# Substitutions in a minibinder against a *Paenibacillus* DUF2513 domain-containing protein

Target sequence: MKRDMELVIRILKVIEEYYTSRSFSLGLEDEGYEDVIVQYHLRIMTEAGLIIIDDVSTLADGKYYINGMTWYGHDFLDSARNEKVLTAAKEKAESKGFDFKSLPIDIIKELLTEGVKNLLECNVTK

Starting binder: QKKKKKKKKLLLYLMLQQSIKKREKEGENSSHYLGYPVIYLDENGRMVIRMAKTLASAEAIINQ

This is the structural model for those sequences.
């Protein structure tokens, strides 16, 4: 299965809006995402440290249960949804011949952080 | 069994109405719009959230 960064951001937004204290399973079928694809992304997002899932290795229903977002997940989401930050990060990657969405997640985050820093510092060039 | 399903549908409908109110309040700030959540407990008491793009799709989920 291919990693879909738009789905990653969508899942983070849903967690931000609706998670409080109880873990939940998530269905996005009406948005065109098959359940197997959503469950795959929940696993790799956990491995990347963006979200927390319950330890449900003994459950037979094939569902991961989301138990919140990490600090790293919040920082990632907040920087990625800023259009100026996102555009700057994409342009930097593409200027060096990389497809931004296909970069390692840690590198994506570093580019987003650099974009935030540059916008805040204004006129930091070179 | 039918009474349990009817009570579940009513609860889901009431929660959907609250989501519609929230969407209307946030509609002027479209960056916060996520669609319509259908939120319920499954047979094992575990929380489920299913996102719908439209009110009609949300109602269809409730009626499953």
């Amino acid at each position: 299965m291919k990693r879909d960064m738009e789905l990653v951001i969508r899942i983070l937004k849903v967690i931000e809006e609706y998670y409080t204290s109880r873990s939940f399973s998530l269905g996005l079928e009406d948005e065109g995402y098959e359940d197997v694809i959503v469950q795959y992304h929940l696993r790799i997002m956990t491995e990347a440290g963006l979200i927390i899932i319950d330890d449900v290795s003994t459950l037979a229903d094939g569902k991961y249960y989301i138990n919140g977002m990490t600090w790293y997940g919040h920082d990632f989401l907040d920087s990625a949804r800023n259009e100026k930050v996102l555009t700057a990060a994409k342009e930097k990657a593409e200027s060096k011949g990389f497809d931004f969405k296909s970069l390692p997640i840690d590198i994506i985050k570093e580019l987003l952080t650099e974009g935030v820093k540059n916008l805040l510092e204004c006129n930091v060039t070179k | 069994q039918k009474k349990k399903k009817k009570k579940k549908k009513l609860l889901l409908y009431l929660m959907l109405q609250q989501s519609i109110k929230k969407r209307e309040k946030e509609g002027e700030n479209s960056s916060h719009y996520l669609g319509y959540p259908v939120i319920y407990l499954d047979e094992n008491g575990r929380m489920v959230i299913r996102m719908a793009k439209t009110l009609a799709s949300a109602e269809a989920i409730i009626n499953q």

All structures and binding outcomes here are computed predictions, with no experimental measurement behind them.

## N29T/E43D/M47L

Binder loop residues N29 and E43 make no lasting target contact, while M47, in strand 2, packs against the target's R22 and F24 and pairs backbones with its S25. The variant's predicted affinity seems about the same as that of the baseline, initially the starting design. L47 loses R22 but keeps F24 and S25, suggesting that leucine is an adequate hydrophobic replacement.

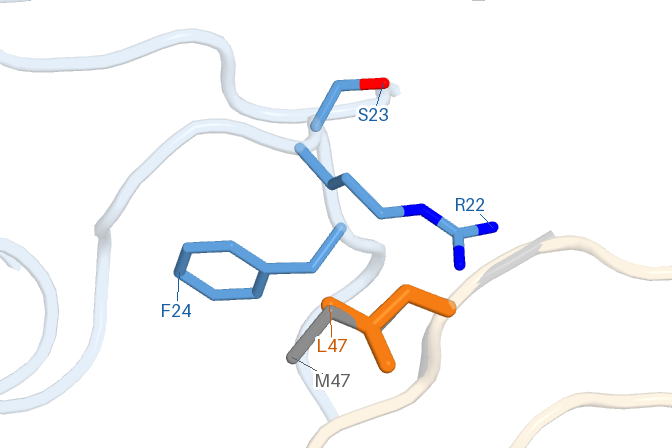
M47L beside target R22, S23 and F24, with the old side chain gray, the new one orange and target residues blue. These views use one predicted model apiece and draw its polar contacts as dashes; some don't hold up in repeat predictions, and the text doesn't count them.

## M51V/A52P/K53Q

In binder strand 2, M51 packs against target V14, Y18 and L28 and hydrogen-bonds to the G27 backbone. A52 grazes target D30, and loop residue K53 contacts D30 and E31. The variant's modelled hold on the target is much weaker. V51 retains only L28, and the hydrogen bonds from binder positions 53 and 57 to D30 disappear, despite a new salt bridge from binder R50 to D30. Proline, lacking a backbone NH, may distort the strand's end.

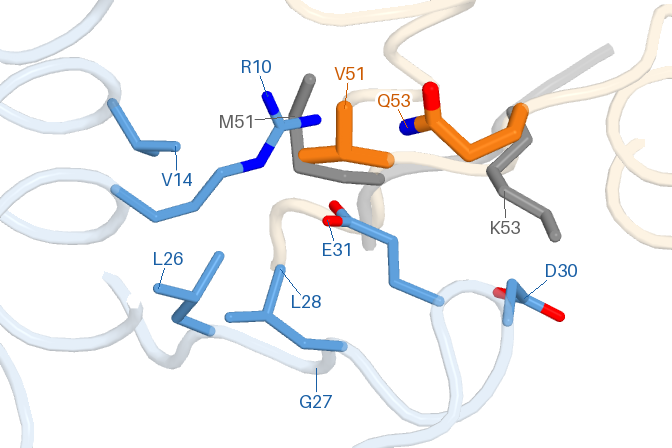
M51V and K53Q near target V14, G27, L28, D30 and E31.

## K3E/L10A/M47L

Binder K3 and L10 lie in helix 1, off the interface, and M47 rests on target R22 and F24. Predicted binding is roughly tied with the baseline. L47 again keeps F24 and the S25 pairing. Binder D42 approaches the like-charged target D61 at no evident cost.

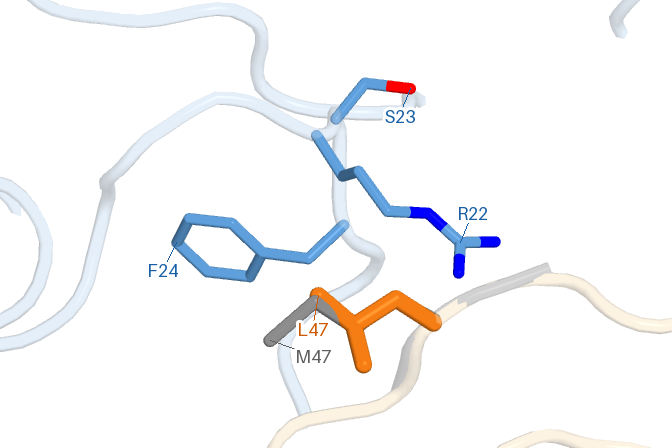
M47L with target R22, S23 and F24.

## D42E/M47Q/T54V

Binder D42 (strand 1) and T54 (loop) brush target Y65 and D30, respectively, while M47 covers R22 and F24. Computed affinity turns out far lower, and the binder cannot be placed reliably. Polar glutamine may suit the F24 ring poorly, though the other substitutions could contribute.

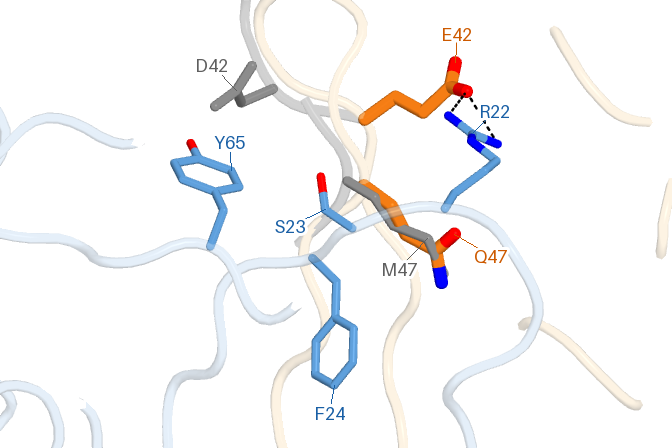
M47Q and D42E near target R22, F24 and Y65.

## K7A/K8R/L10A

These binder helix 1 residues have no persistent target contact. We would expect binding about on par with the baseline's. The new side chains also stay off the interface, which likely explains the tolerance.

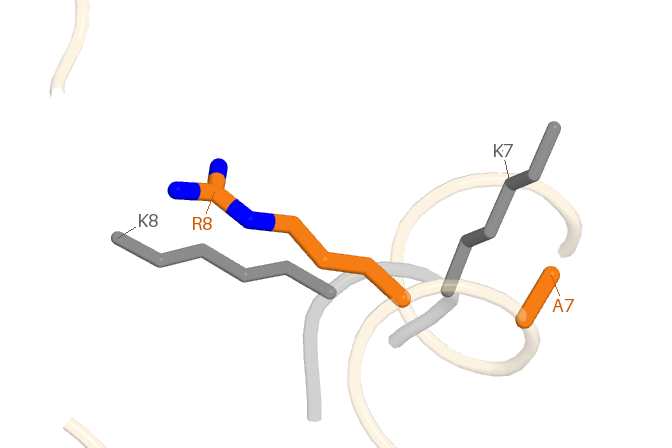
K7A and K8R, with no target residue close enough to draw.

## D42K/G45Y/M51Q

Binder D42 and G45 lie at the fringe, by target Y65 and R22, respectively, and M51 sits against V14, Y18 and L28. The variant is predicted to bind much less strongly. No dependable pose emerges. Glutamine brings an amide to a hydrophobic patch, and tyrosine may crowd the start of strand 2.

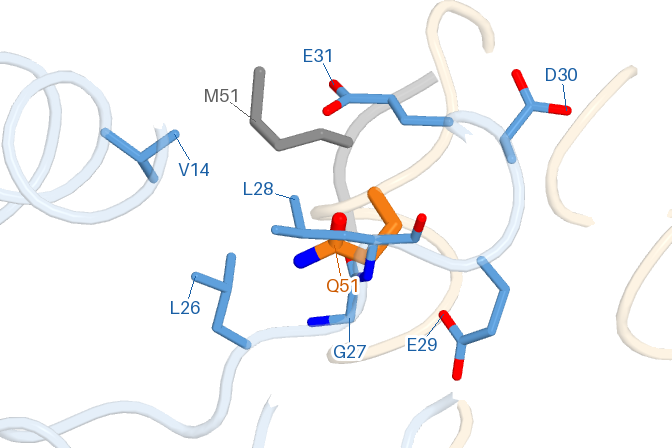
M51Q among target V14, L26, G27 and L28.

## K22E/V48L/M51Y

Binder K22, in helix 1, forms a salt bridge with target E17, V48 skims S25, and M51 occupies the hydrophobic patch. Predicted affinity appears far below the baseline's, and the binding mode is unresolved. E22 could repel E17, and a rigid tyrosine may not fit where flexible methionine does.

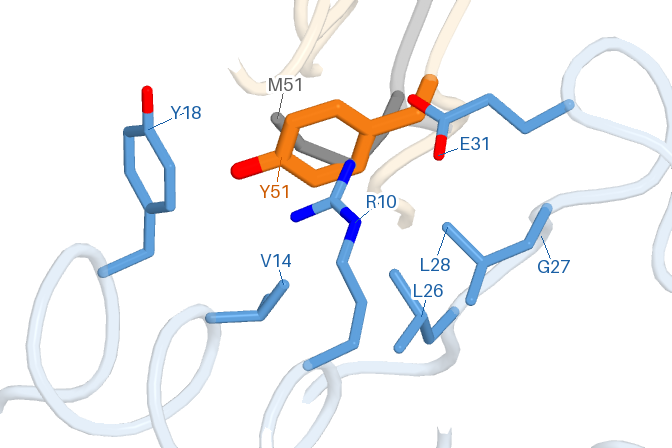
M51Y near target V14, Y18 and L28.

## E26L/M51S/A52K

Binder E26, in helix 1, sits near the like-charged target E17, while M51 contacts V14, Y18 and L28 and A52 borders D30. The modelled hold is much weaker, with no trustworthy pose. Serine is probably too small and polar for the patch, masking any benefit from removing the E26 charge.

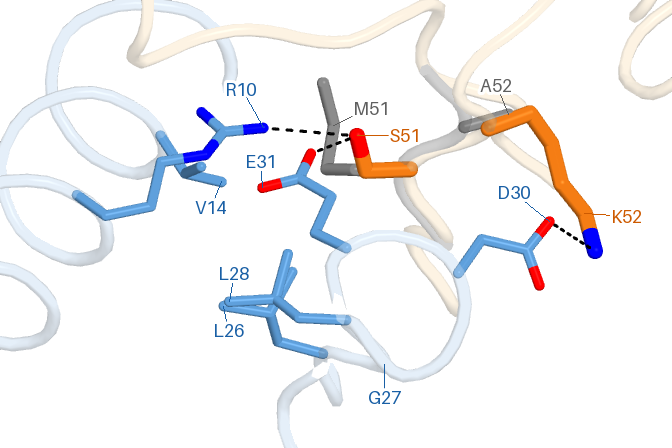
M51S and A52K near target V14, L28 and D30.

## K2E/L41F/M47L

Binder K2 is away from the target, L41 in strand 1 just reaches target R22, and M47 lies on R22 and F24. Against the baseline, the prediction is a near tie. F41 packs against R22 while L47 gives up that contact, so the two changes may offset each other.

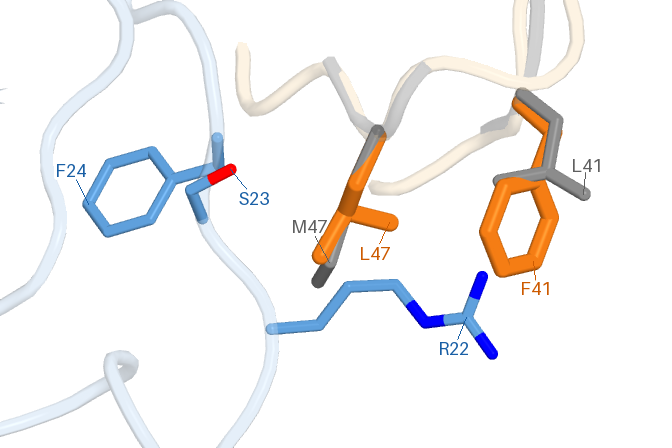
M47L and L41F beside target R22, S23 and F24.

## L12A/Q17G/M47L

Binder L12 and Q17, in helix 1, do not engage the target, whereas M47 touches target R22 and F24. Computed affinity turns out higher, and this variant becomes the baseline. The contacts do not explain the gain: A12 and G17 stay off the interface, and L47 behaves as in the earlier ties. An indirect effect through helix 1 is possible.

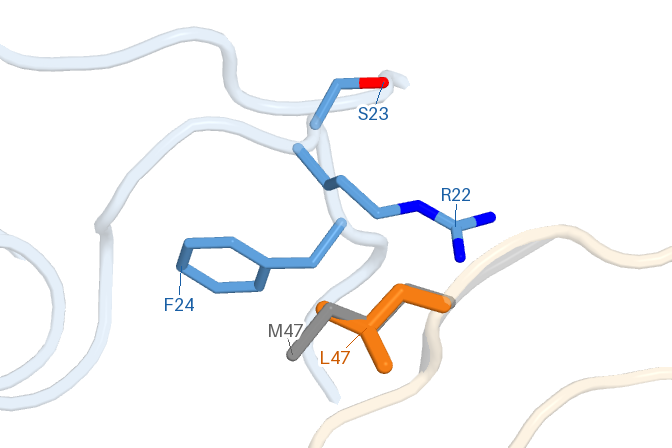
M47L next to target R22, S23 and F24.

## L41E/A52E/T54K

Binder L41 lightly touches target R22, and A52 and T54 lightly touch D30. We would expect binding far weaker than the baseline's. No reliable complex is obtained. Repulsion between E52 and the target's acidic D30 is one plausible cause.

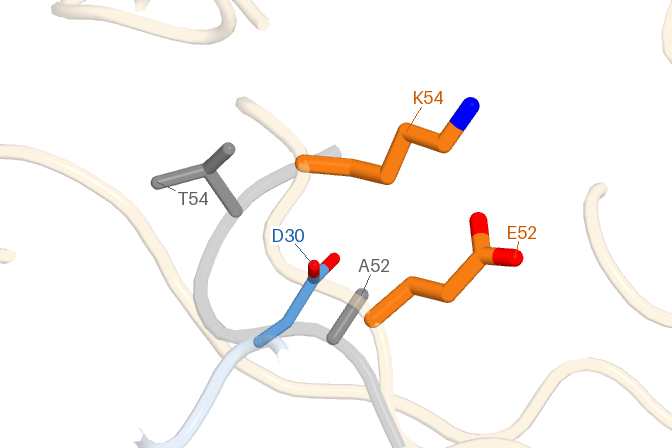
A52E and T54K near target D30.

## L47S/I49M/T54Y

Binder L47 packs on target F24, and T54 borders D30. I49, central in strand 2, contacts target Y18, F24 and L26 and pairs backbones with S25 and G27. The variant is predicted to bind much less strongly. These contacts persist, but binder G45 loses its hydrogen bond to target R22, and K53 its packing on D30. Serine likely buries less of F24, and methionine lacks isoleucine's strong preference for strands.

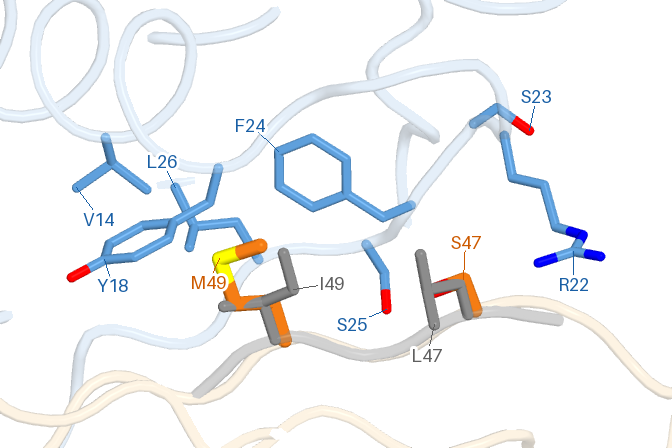
I49M and L47S against target Y18, F24, S25 and L26.

## L47F/M51R/S57K

Binder L47 meets target F24, M51 covers V14, Y18 and L28, and S57 in helix 2 hydrogen-bonds to D30. Modelled affinity seems far lower than the baseline's, and the pose is uncertain. Arginine would put a charge in the hydrophobic patch, and lysine may be too long to replace serine's hydrogen bond.

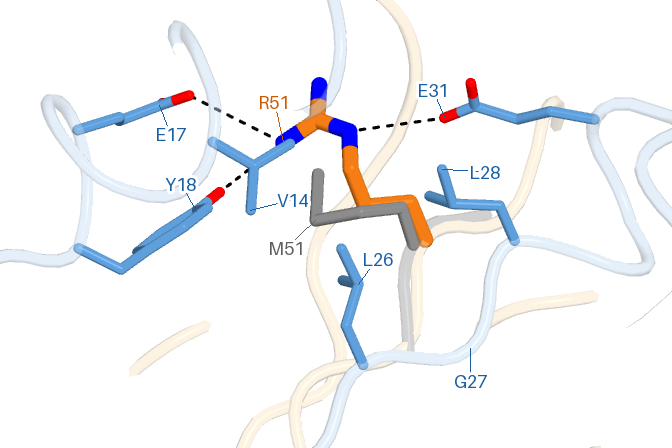
M51R near target V14, Y18 and L28.

## L34G/R46Y/M51V

Binder loop residue L34 packs against target R10, K13 and E17. R46, in strand 2, forms a salt bridge with target D54 and leans on Y65, while M51 fills its patch. The predicted hold is weaker. G34 keeps only a backbone hydrogen bond to R10, Y46 trades the salt bridge for packing on target L59, and V51 touches E31 but no longer Y18. Any of these losses could matter.

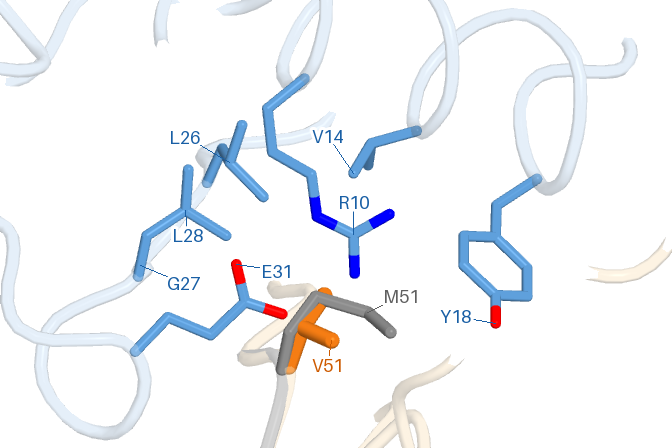
M51V among target V14, Y18, L28 and E31.

## L11M/L41D/E59I

Binder L11 (helix 1) and E59 (helix 2) lack stable target contacts, and L41 grazes target R22. In predicted binding, the advantage goes to the variant, which becomes the baseline. D41 forms a salt bridge with R22, and binder L47 now packs on that arginine too. The charge pair is a plausible cause, although M11 and I59 could act indirectly.

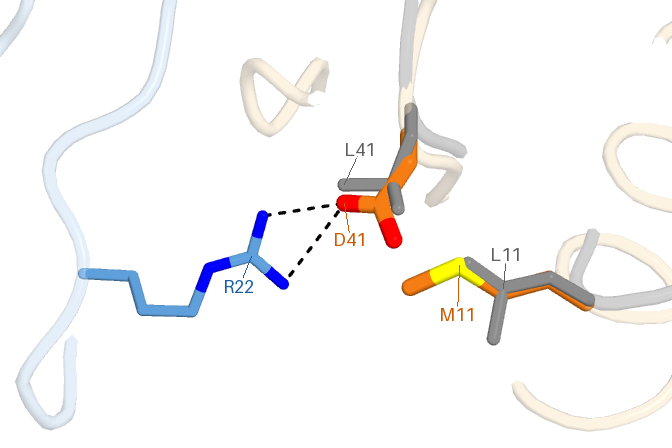
L41D and L11M, shown with target R22.

## K8R/R23M/N29T

Binder K8 and R23 in helix 1, and N29 in a loop, form no consistent target contacts. Computed affinity turns out essentially unchanged. Their replacements form none either, consistent with tolerant positions.

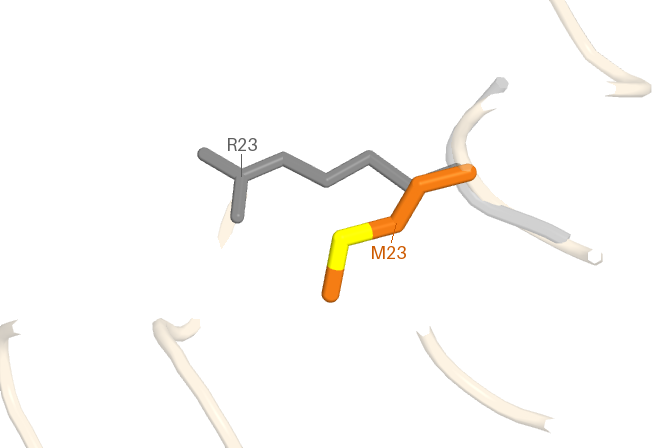
R23M, with no target residue close enough to draw.

## G45Y/I49V/S57Y

Binder G45 makes a backbone hydrogen bond to target R22, I49 packs against Y18, F24 and L26, and S57 bonds to D30. We would expect binding far weaker than the baseline's. The binder finds no well-defined position. Valine may underfill the central site, and tyrosines may crowd positions that held small residues.

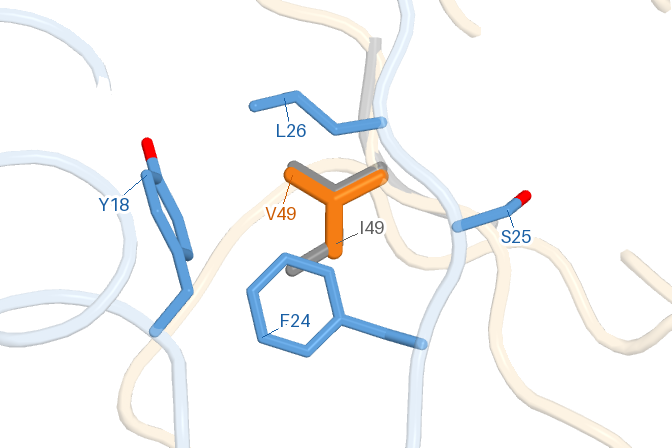
I49V facing target Y18, F24, S25 and L26.

## I39Y/D41E/M51R

In binder strand 1, I39 packs on target Y18 and D41 pairs with R22. M51 contacts Y18 too, along with V14 and L28. The variant is predicted to bind much less strongly, without a credible pose. Arginine is again a suspect, but tyrosine could crowd Y18, and the longer glutamate might misalign the salt bridge.

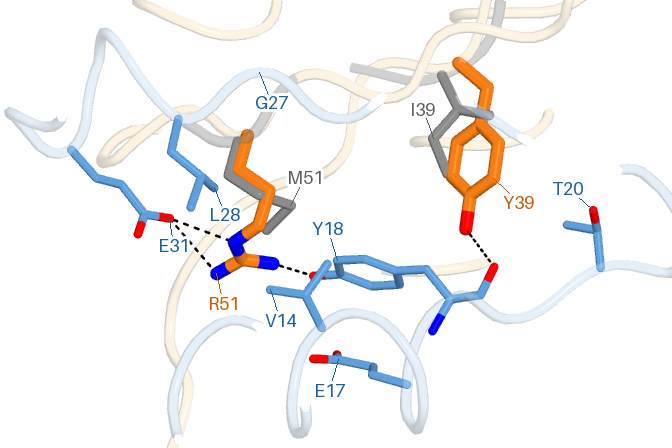
M51R and I39Y near target V14, E17, Y18 and L28.

## L34R/K53Y/I61V

Binder L34 lies against target R10, K13 and E17, K53 contacts D30 and E31, and I61 in helix 2 brushes D30. Predicted affinity seems about equal to that of the baseline, which is retained. R34 forms a salt bridge with E17 as binder K22 loses its own. Y53 keeps the backbone bond to D30 but not the packing, while binder Y33 gains contacts with target R10 and E31. Gains and losses appear to cancel.

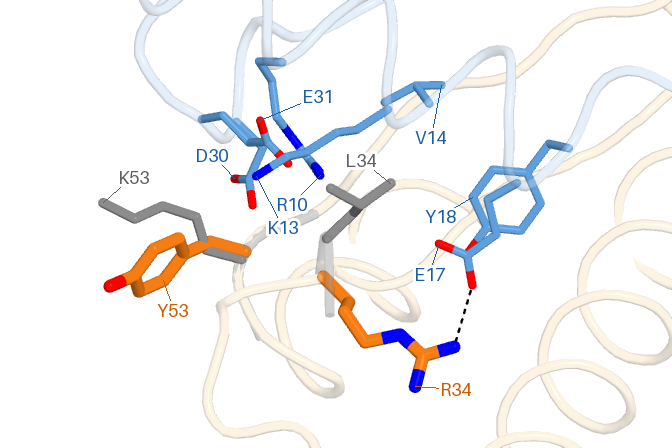
L34R and K53Y near target R10, K13, E17, D30 and E31.

## Final design

The best design carries L11M/L12A/Q17G/L41D/M47L/E59I and is predicted to bind far better than the start, with a confidently modelled interface.

Final binder: QKKKKKKKKLMAYLMLGQSIKKREKEGENSSHYLGYPVIYDDENGRLVIRMAKTLASAIAIINQ

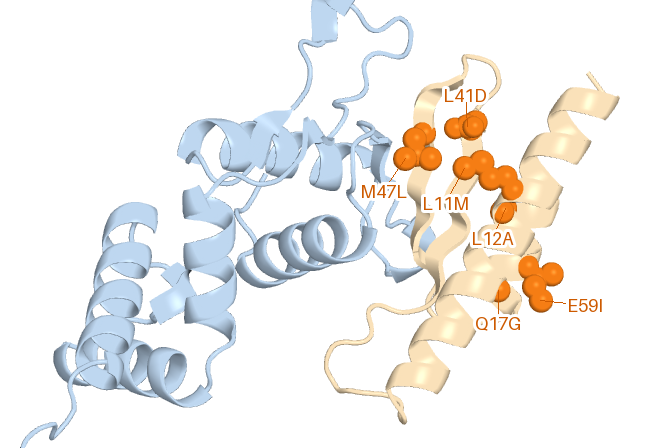
The final complex, with the target pale blue, the binder pale orange and side chains that differ from the start as orange spheres.

## What the predictions favor

The predictions favor a binder strand that pairs with the target backbone at S25 and G27 and presents hydrophobic side chains: leucine or methionine at 47 for F24, isoleucine at 49 for Y18, F24 and L26, and methionine at 51 for V14, Y18 and L28. Every variant replacing I49 or M51 has lower predicted affinity, though no substitution was tested alone.

Around this core, the favored design sets binder D41, K22 and R46 against the opposite charges of target R22, E17 and D54, respectively. Binder P37 and I39 cover target Y18, while S57 and the K53 backbone hydrogen-bond to D30. Leucine or arginine appears acceptable at binder position 34.

The predictions argue, tentatively, against polar residues at binder position 47, smaller, charged or aromatic ones at 51, proline or charge at 52, and bulk at 45 or 57. The non-contacting helix 1 positions tested tolerate change well.